The binder covers a mostly helical surface of a VapC family toxin from a Hymenobacter type II toxin-antitoxin system, where acidic side chains lie among alanines and aromatic rings.

Target: MRHFFVDTNVLIDYLSGREPFASDAAVLFDLAFTGRVTLYAASISFSNCHYIISRQYRTLNARALLADILPWLAVTDVSADVIAQGLTSGFTDFEDALQYYSARSNPLVEAIVTRNGKDFTLANIPVMEPALAIMLA

Starting nanobody: QVQLQESGGGLVQAGGSLRLSCAASGTIFKHLAMGWYRQAPGKQREWVAGILSTGETEYADFVKGRFTISRDNAKNTVFLQMNSLKPEDTAVYYCNRGFRGRPKSGIPWGKGTQVTVSS

Here is the predicted structure of the unmutated complex.
Amino acid sequence: MRHFFVDTNVLIDYLSGREPFASDAAVLFDLAFTGRVTLYAASISFSNCHYIISRQYRTLNARALLADILPWLAVTDVSADVIAQGLTSGFTDFEDALQYYSARSNPLVEAIVTRNGKDFTLANIPVMEPALAIMLA
Amino acid sequence: QVQLQESGGGLVQAGGSLRLSCAASGTIFKHLAMGWYRQAPGKQREWVAGILSTGETEYADFVKGRFTISRDNAKNTVFLQMNSLKPEDTAVYYCNRGFRGRPKSGIPWGKGTQVTVSS
Repeated sequence: MRHFFVDTNVLIDYLSGREPFASDAAVLFDLAFTGRVTLYAASISFSNCHYIISRQYRTLNARALLADILPWLAVTDVSADVIAQGLTSGFTDFEDALQYYSARSNPLVEAIVTRNGKDFTLANIPVMEPALAIMLA
Repeated sequence: QVQLQESGGGLVQAGGSLRLSCAASGTIFKHLAMGWYRQAPGKQREWVAGILSTGETEYADFVKGRFTISRDNAKNTVFLQMNSLKPEDTAVYYCNRGFRGRPKSGIPWGKGTQVTVSS
């Protein structure tokens, strides 16, 4: 059983259908539906997905899409401790810091799955693209 | 709102065949794992078959190679080909998000399509 954290962009790829990225994201969710992996996502990613989809993909119902995937994700909380760690971190992007520290608050999370590994160069656990995560599952 | 519309049901004699369709709107259908479910009078809704976004399929034991689930992503549609129908297959058939067991999603159930198999 693998335990992968997916960043906000992987969620948006899946929910919006934007190619060429959506196909690998869909395979990750298939693996979760079949019980081959546990997928994790930060609670703040839901707010950000809602914002982006509502603005850029106006024919889609962002709340319905998020409600559909919520049962298949283990949500990592953005607690006061996560916020404090993010505020003092070296991450260039604060949202990435919040995602990272929320992921690390769950000891089962073994890797971060993202299209942009450069966003997580400070990570102390493996960072991989969706295609590699699919191969290792 | 994501909406699902089932069709293709009807009255058929035992041993006959029907093909059910489920049209999806308001979603990126090609990325969804989809399933067929059925509910006979006085019984709970039960899973029948599922299909992943990749096309991989699974079936409940009670359909034993008689049913085939398929999808047409260009038409946002999932199908259930039902062969060798038995009176026990009489039920309202529904589609929803899922692959095995009960769907865990916020997608509302459609009205379903009635399948009646006479002996």

All structures and outcomes here are computed, and none has been measured. Numbering is sequential along each chain, not by an antibody scheme. Each candidate changes the baseline, the best binder so far.

## Position 30

Problem: In CDR1, K30 forms a salt bridge with target E19. Does K30E weaken or strengthen the grip?

Solution: It weakens the predicted grip, and the baseline stays. No reliable pose emerges, but an acid facing E19 probably turns attraction into repulsion.

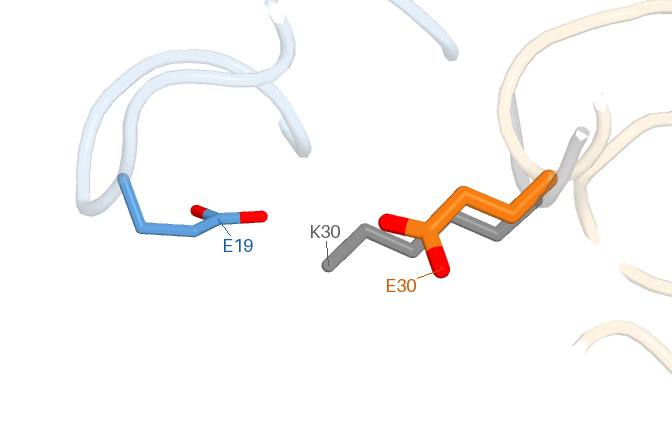
K30E beside target E19, with the old side chain gray, the new one orange and the target blue. Only one of the repeated predictions is pictured each time, with dashes for its possible hydrogen bonds; only those that persist from model to model count as bonds in the text.

## Positions 28 and 106

Problem: I28 in CDR1 rests against target S16, G17 and L60, while G106 in CDR3 grazes A67 and D68. How do I28V and G106A change binding?

Solution: They boost predicted binding and join the baseline. V28 keeps the same partners, and A106 settles against target A67. The added methyl may improve packing, though neither change is tested alone.

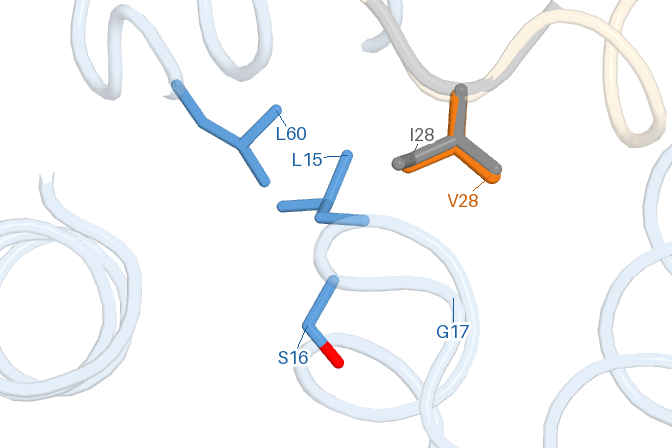
I28V with target L15, S16, G17 and L60.

## Positions 31 and 105

Problem: H31 in CDR1 hydrogen-bonds to target Y14 and touches G17, A22 and A26. S105 in CDR3 hydrogen-bonds to target D68. With H31Y and S105Y, does binding go down?

Solution: Yes, predicted binding drops sharply, and neither is kept. The candidate cannot be placed with confidence. One or both rings may crowd the interface.

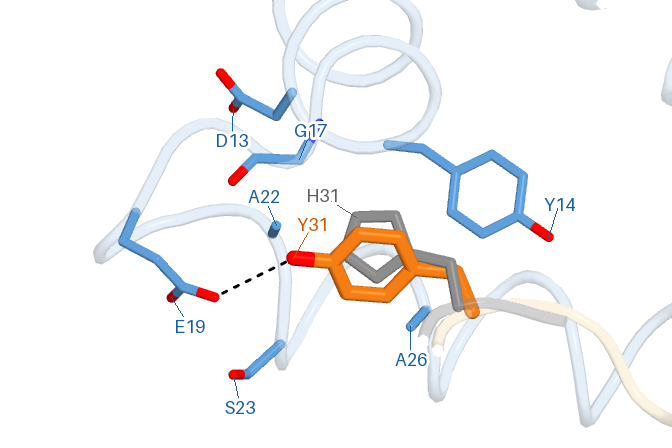
H31Y among target Y14, G17, E19, A22 and A26.

## Positions 28 and 53

Problem: V28 touches target S16, G17 and L60, and S53 in CDR2 hydrogen-bonds to target D30 through backbone and side chain. What do V28I and S53K do to complex formation?

Solution: It is predicted to be strongly disfavored, so the baseline stands. There is no dependable pose. Lysine removes the hydroxyl that holds D30, a plausible cost, but the return to isoleucine may contribute.

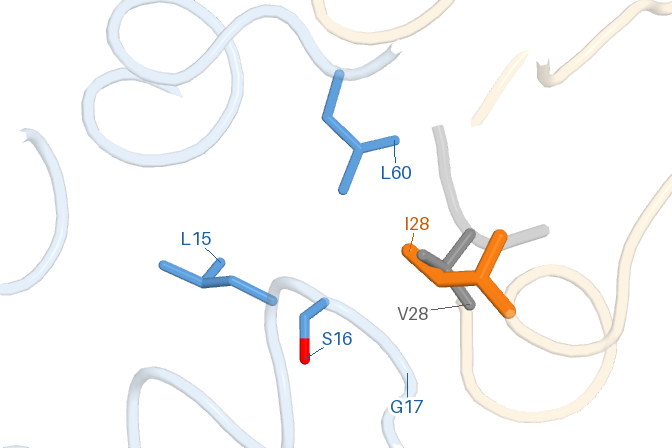
V28I with target L15, S16, G17 and L60.

## Position 104

Problem: K104 in CDR3 leans on target P71. Does K104G reduce binding?

Solution: No, it increases predicted binding and is carried forward. G104 only brushes target D68, but the binder shifts. H31 trades its hydrogen bonding with target Y14 for E19 and meets S23, T54 reaches target V27, and V28 leaves target L60. Glycine's small size or flexibility probably permits this new seating.

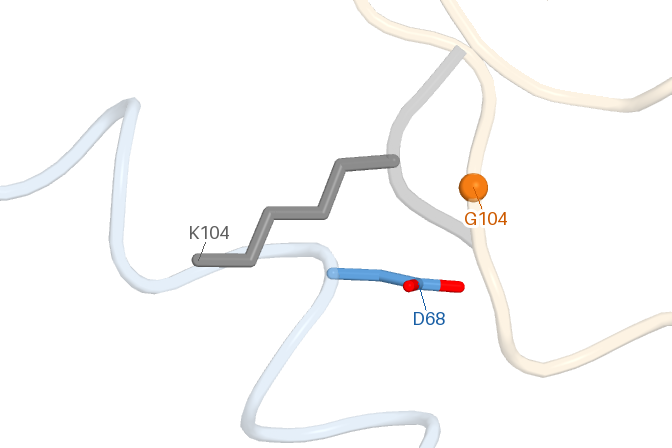
K104G near target D68, with the old binder laid onto the new pose.

## Position 52

Problem: L52 in CDR2 lies against target D30 and F33. How does L52I compare with the baseline?

Solution: It is predicted to underperform and is dropped. I52 touches target D30 and T34 but misses F33. Elsewhere, R100 gains target T34 and V28 loses target G17. Leucine, branching farther from the backbone, seems better shaped to reach the aromatic ring.

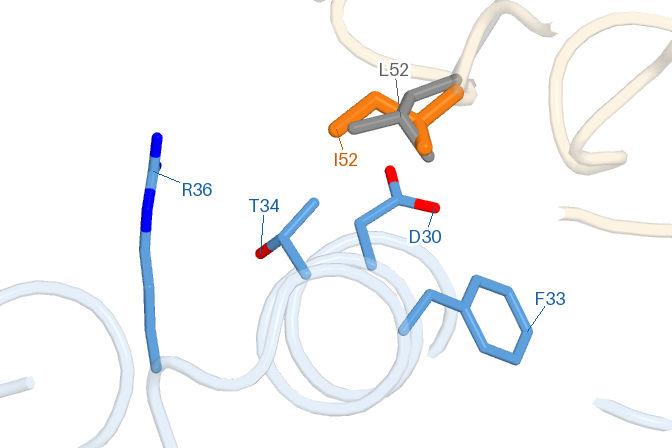
L52I with target D30, F33, T34 and R36.

## Positions 53 and 105

Problem: S53 and S105 hydrogen-bond to target D30 and D68 respectively, each through backbone and side chain. Do S53G and S105T weaken or strengthen the grip?

Solution: They greatly weaken the modelled grip and are discarded. T105 preserves the bonding to D68, whereas G53 holds D30 by backbone alone. T54 gains packing with D30, but V28 loses target G17 and F99 loses target T34. The missing hydroxyl at 53 is a likely cause, though it is not isolated.

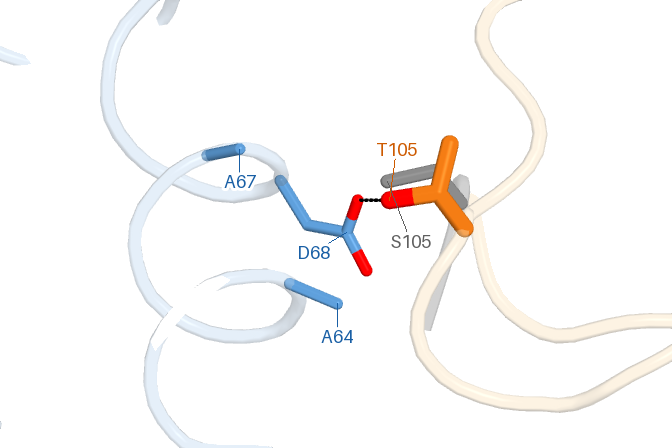
S105T with target A64, A67 and D68.

## Positions 105 and 106

Problem: The backbones of S105 and A106 bond to target D68, as does the serine hydroxyl, and A106 nestles against target A64 and L65. How do S105R and A106G change binding?

Solution: They severely erode predicted binding, and the baseline stays. The backbone bonds survive, but the side-chain contacts vanish, and F99 leaves target F33. Backbone bonding alone appears insufficient along this helix.

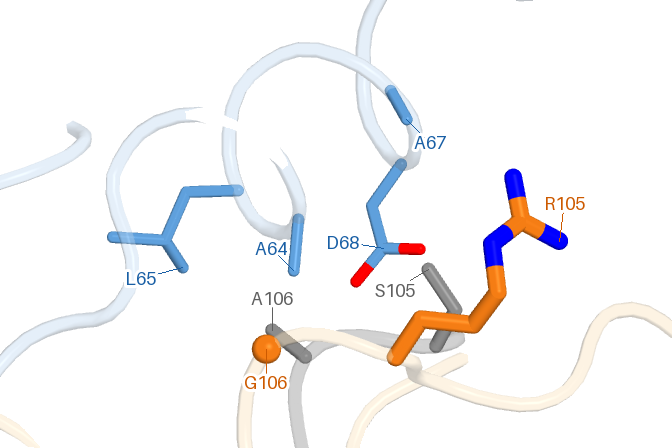
A106G and S105R with target A64, L65, A67 and D68.

## Position 104

Problem: G104 makes only glancing contact with target D68. With G104Y, does binding go down?

Solution: Yes, computed binding drops steeply, so glycine remains. Y104 meets target A67 and P71, and R97 gains packing with target D68. However, R102 loses its packing against target P71 and W72, and T54 loses target V27. The ring seems to gain contacts at the expense of more useful ones.

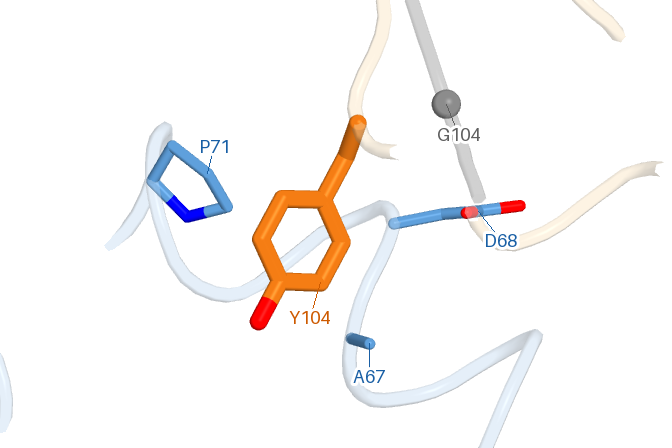
G104Y with target A67, D68 and P71, the old binder laid onto the new pose.

## Positions 52 and 104

Problem: L52 contacts target D30 and F33, and G104 skims target D68. What do L52I and G104Y together do to complex formation?

Solution: It is predicted to be heavily disfavored, and neither is kept. I52 again swaps F33 for T34. Y104 presses on D68, while the S105 side chain loses its bond there, R102 loses target W72 and A106 loses target L65. Neither change appears to compensate for the other.

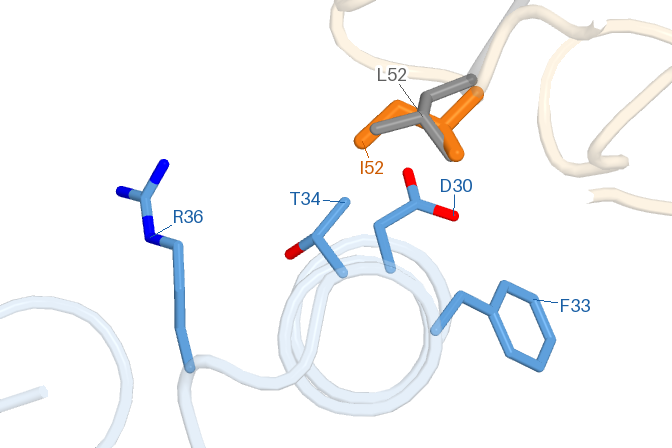
L52I beside target D30, F33, T34 and R36.

## Position 102

Problem: R102 in CDR3 lies against target P71 and W72 and hydrogen-bonds to the P71 backbone. Does R102Y reduce binding?

Solution: Yes, it reduces predicted binding, so arginine stays. Y102 retains only W72. Binder Q1 gains a backbone bond with target T59, but V28 and F99 lose target G17 and F33 respectively. Arginine's flexible reach probably spans proline and tryptophan better than a rigid ring.

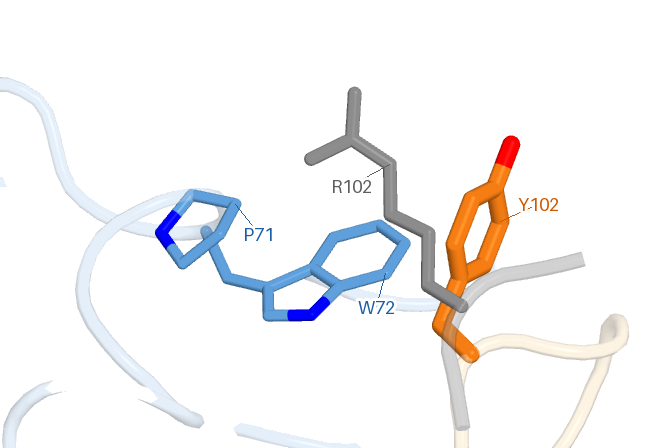
R102Y with target P71 and W72.

## Position 31

Problem: H31 now hydrogen-bonds to target E19 and touches A22, S23 and A26. How does H31Y alone compare with the baseline?

Solution: It is predicted to roughly match it and is not adopted. Y31 keeps those contacts and adds packing against E19, so either polar ring seems adequate. This casts suspicion on S105Y in the earlier pairing, although the pose has since shifted.

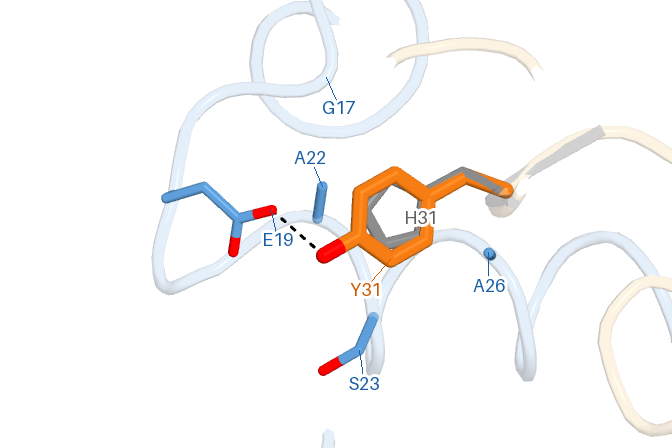
H31Y with target G17, E19, A22, S23 and A26.

## Positions 32 and 105

Problem: L32 in CDR1 has no lasting contact with the target, while S105 bonds to target D68 through backbone and hydroxyl. Do L32M and S105I weaken or strengthen the grip?

Solution: They strengthen the predicted grip, and both enter the baseline. I105 keeps the backbone bond and covers target A64 and A67, though V28 loses target G17. Burying these alanines plausibly outweighs the lost hydroxyl. M32 makes no consistent contact but could help indirectly.

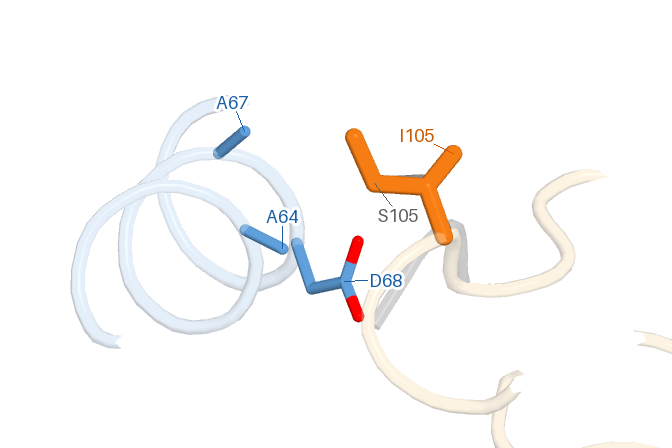
S105I with target A64, A67 and D68.

## Position 31

Problem: In this baseline, H31 bonds to target E19 and touches A22 and S23. How does H31Y change binding here?

Solution: It leaves predicted binding about as is, and histidine stays. Y31 keeps these contacts and extends its packing to target G17, E19 and A26. The wider footprint brings no evident benefit, which the contacts do not explain.

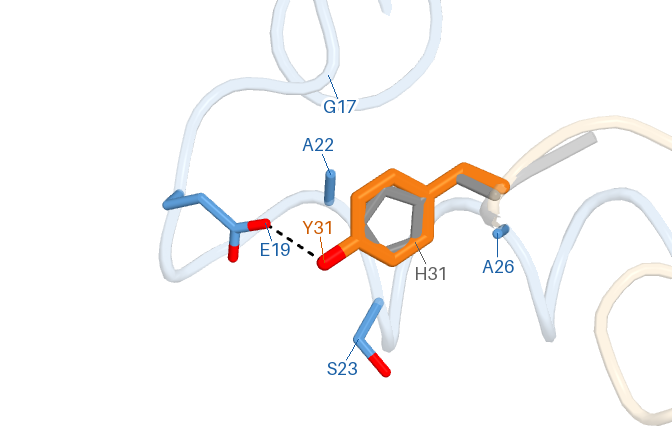
H31Y beside target G17, E19, A22, S23 and A26.

## Position 104

Problem: G104 still scarcely meets target D68. If G104K restores lysine, does binding go down?

Solution: Yes, predicted binding falls a long way, and glycine is retained. No trustworthy pose results. Since lysine and tyrosine both fare worse, the loop probably needs either the room or the backbone freedom of glycine.

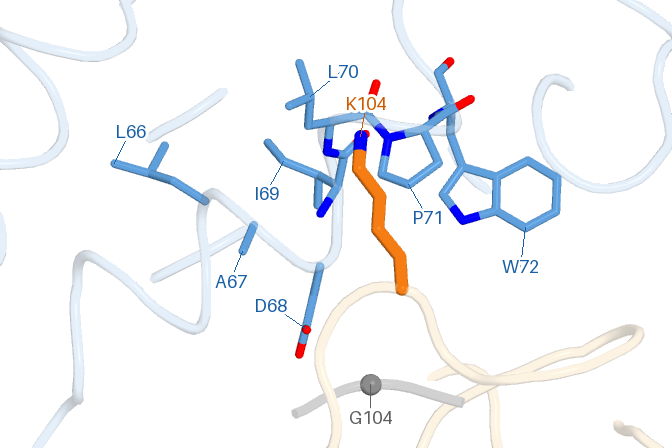
G104K near target A67, D68, P71 and W72, with the candidate laid onto the earlier design's pose.

## Position 53

Problem: S53 holds target D30 through backbone and hydroxyl. What does S53Y do to complex formation?

Solution: It is predicted to leave it essentially unaffected, so serine stays. Y53 keeps the backbone bond, hydrogen-bonds to target S23 and lies across S23, A26 and V27. V28 gains target L60, and H31 exchanges target S23 for G17 and A26. These contacts may repay the lost side-chain bond to D30, as glycine cannot.

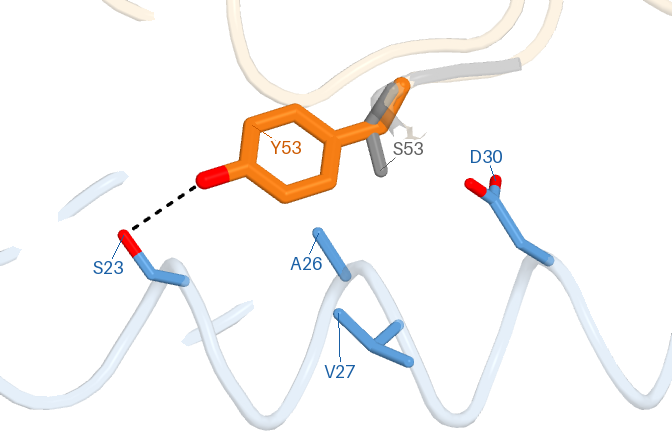
S53Y with target S23, A26, V27 and D30.

## Positions 52 and 105

Problem: L52 touches target D30 and F33, while I105 covers target A64 and A67 and bonds to D68 by its backbone. How does L52I with I105H compare with the baseline?

Solution: It is predicted to underperform badly and is set aside. I52 again trades F33 for T34, and H105 adds a side-chain bond to D68 but abandons the alanines. T54 loses its bond to D30, and CDR3 contacts rearrange, with F99 and R100 reaching target W72 and R102 leaving P71. Lost nonpolar packing at both changed sites is a likely cost.

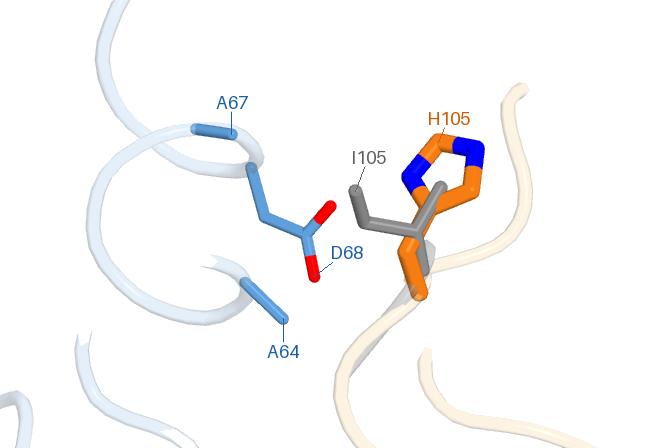
I105H with target A64, A67 and D68.

## Positions 104 and 105

Problem: G104 brushes target D68, and I105 bonds to it while resting on A64 and A67. Do G104K and I105Q reduce binding?

Solution: Yes, they greatly reduce predicted binding, and the baseline stands. The pose is too uncertain to interpret. G104K alone already causes a large loss, so glutamine's share is unknown.

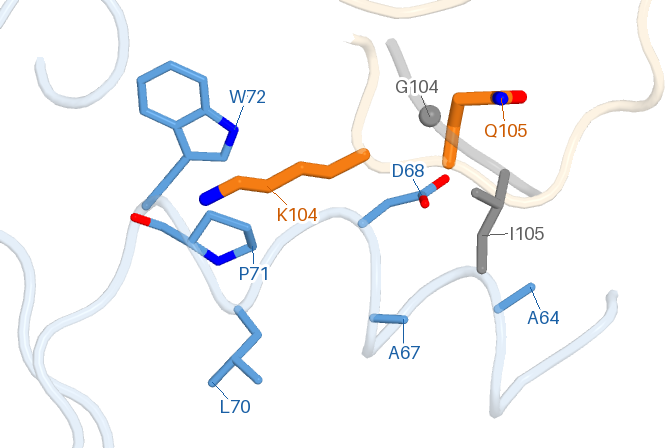
I105Q and G104K near target A64, A67, D68 and P71, with the candidate laid onto the earlier design's pose.

## What this target wants

The best design carries I28V, L32M, K104G, S105I and G106A. It has a confidently modelled interface and is predicted to bind far better than the starting nanobody.

Final sequence: QVQLQESGGGLVQAGGSLRLSCAASGTVFKHMAMGWYRQAPGKQREWVAGILSTGETEYADFVKGRFTISRDNAKNTVFLQMNSLKPEDTAVYYCNRGFRGRPGIAIPWGKGTQVTVSS

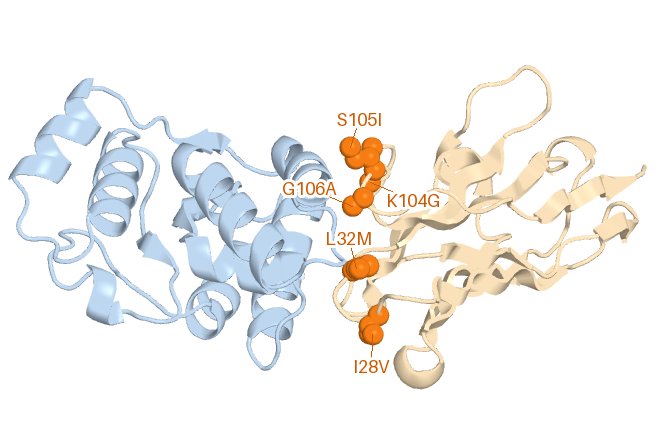
The final complex, with the target pale blue, the binder pale orange and side chains that differ from the start as orange spheres.

The predictions favor a binder that meets the target's charges with complementary partners. Binder K30 and H31 engage target E19, S53 and T54 hydrogen-bond to target D30, and the backbones of 105 and 106 hold target D68. Binder E56 pairs with target R36, though it is never varied.

Around these anchors, they favor closely fitted packing: leucine at 52 against target F33, arginine at 102 across target P71 and W72, and nonpolar I105 and A106 over target A64, L65 and A67. Support for I105 and A106 comes only from paired changes. Glycine is preferred at 104, and tyrosine is tolerated without gain at 31 or 53.

The predictions argue against an acid at 30, isoleucine at 52, tyrosine at 102 and especially a large side chain at 104. Less certainly, because the changes come in pairs, they also disfavor glycine or lysine at 53 and large polar side chains at 105.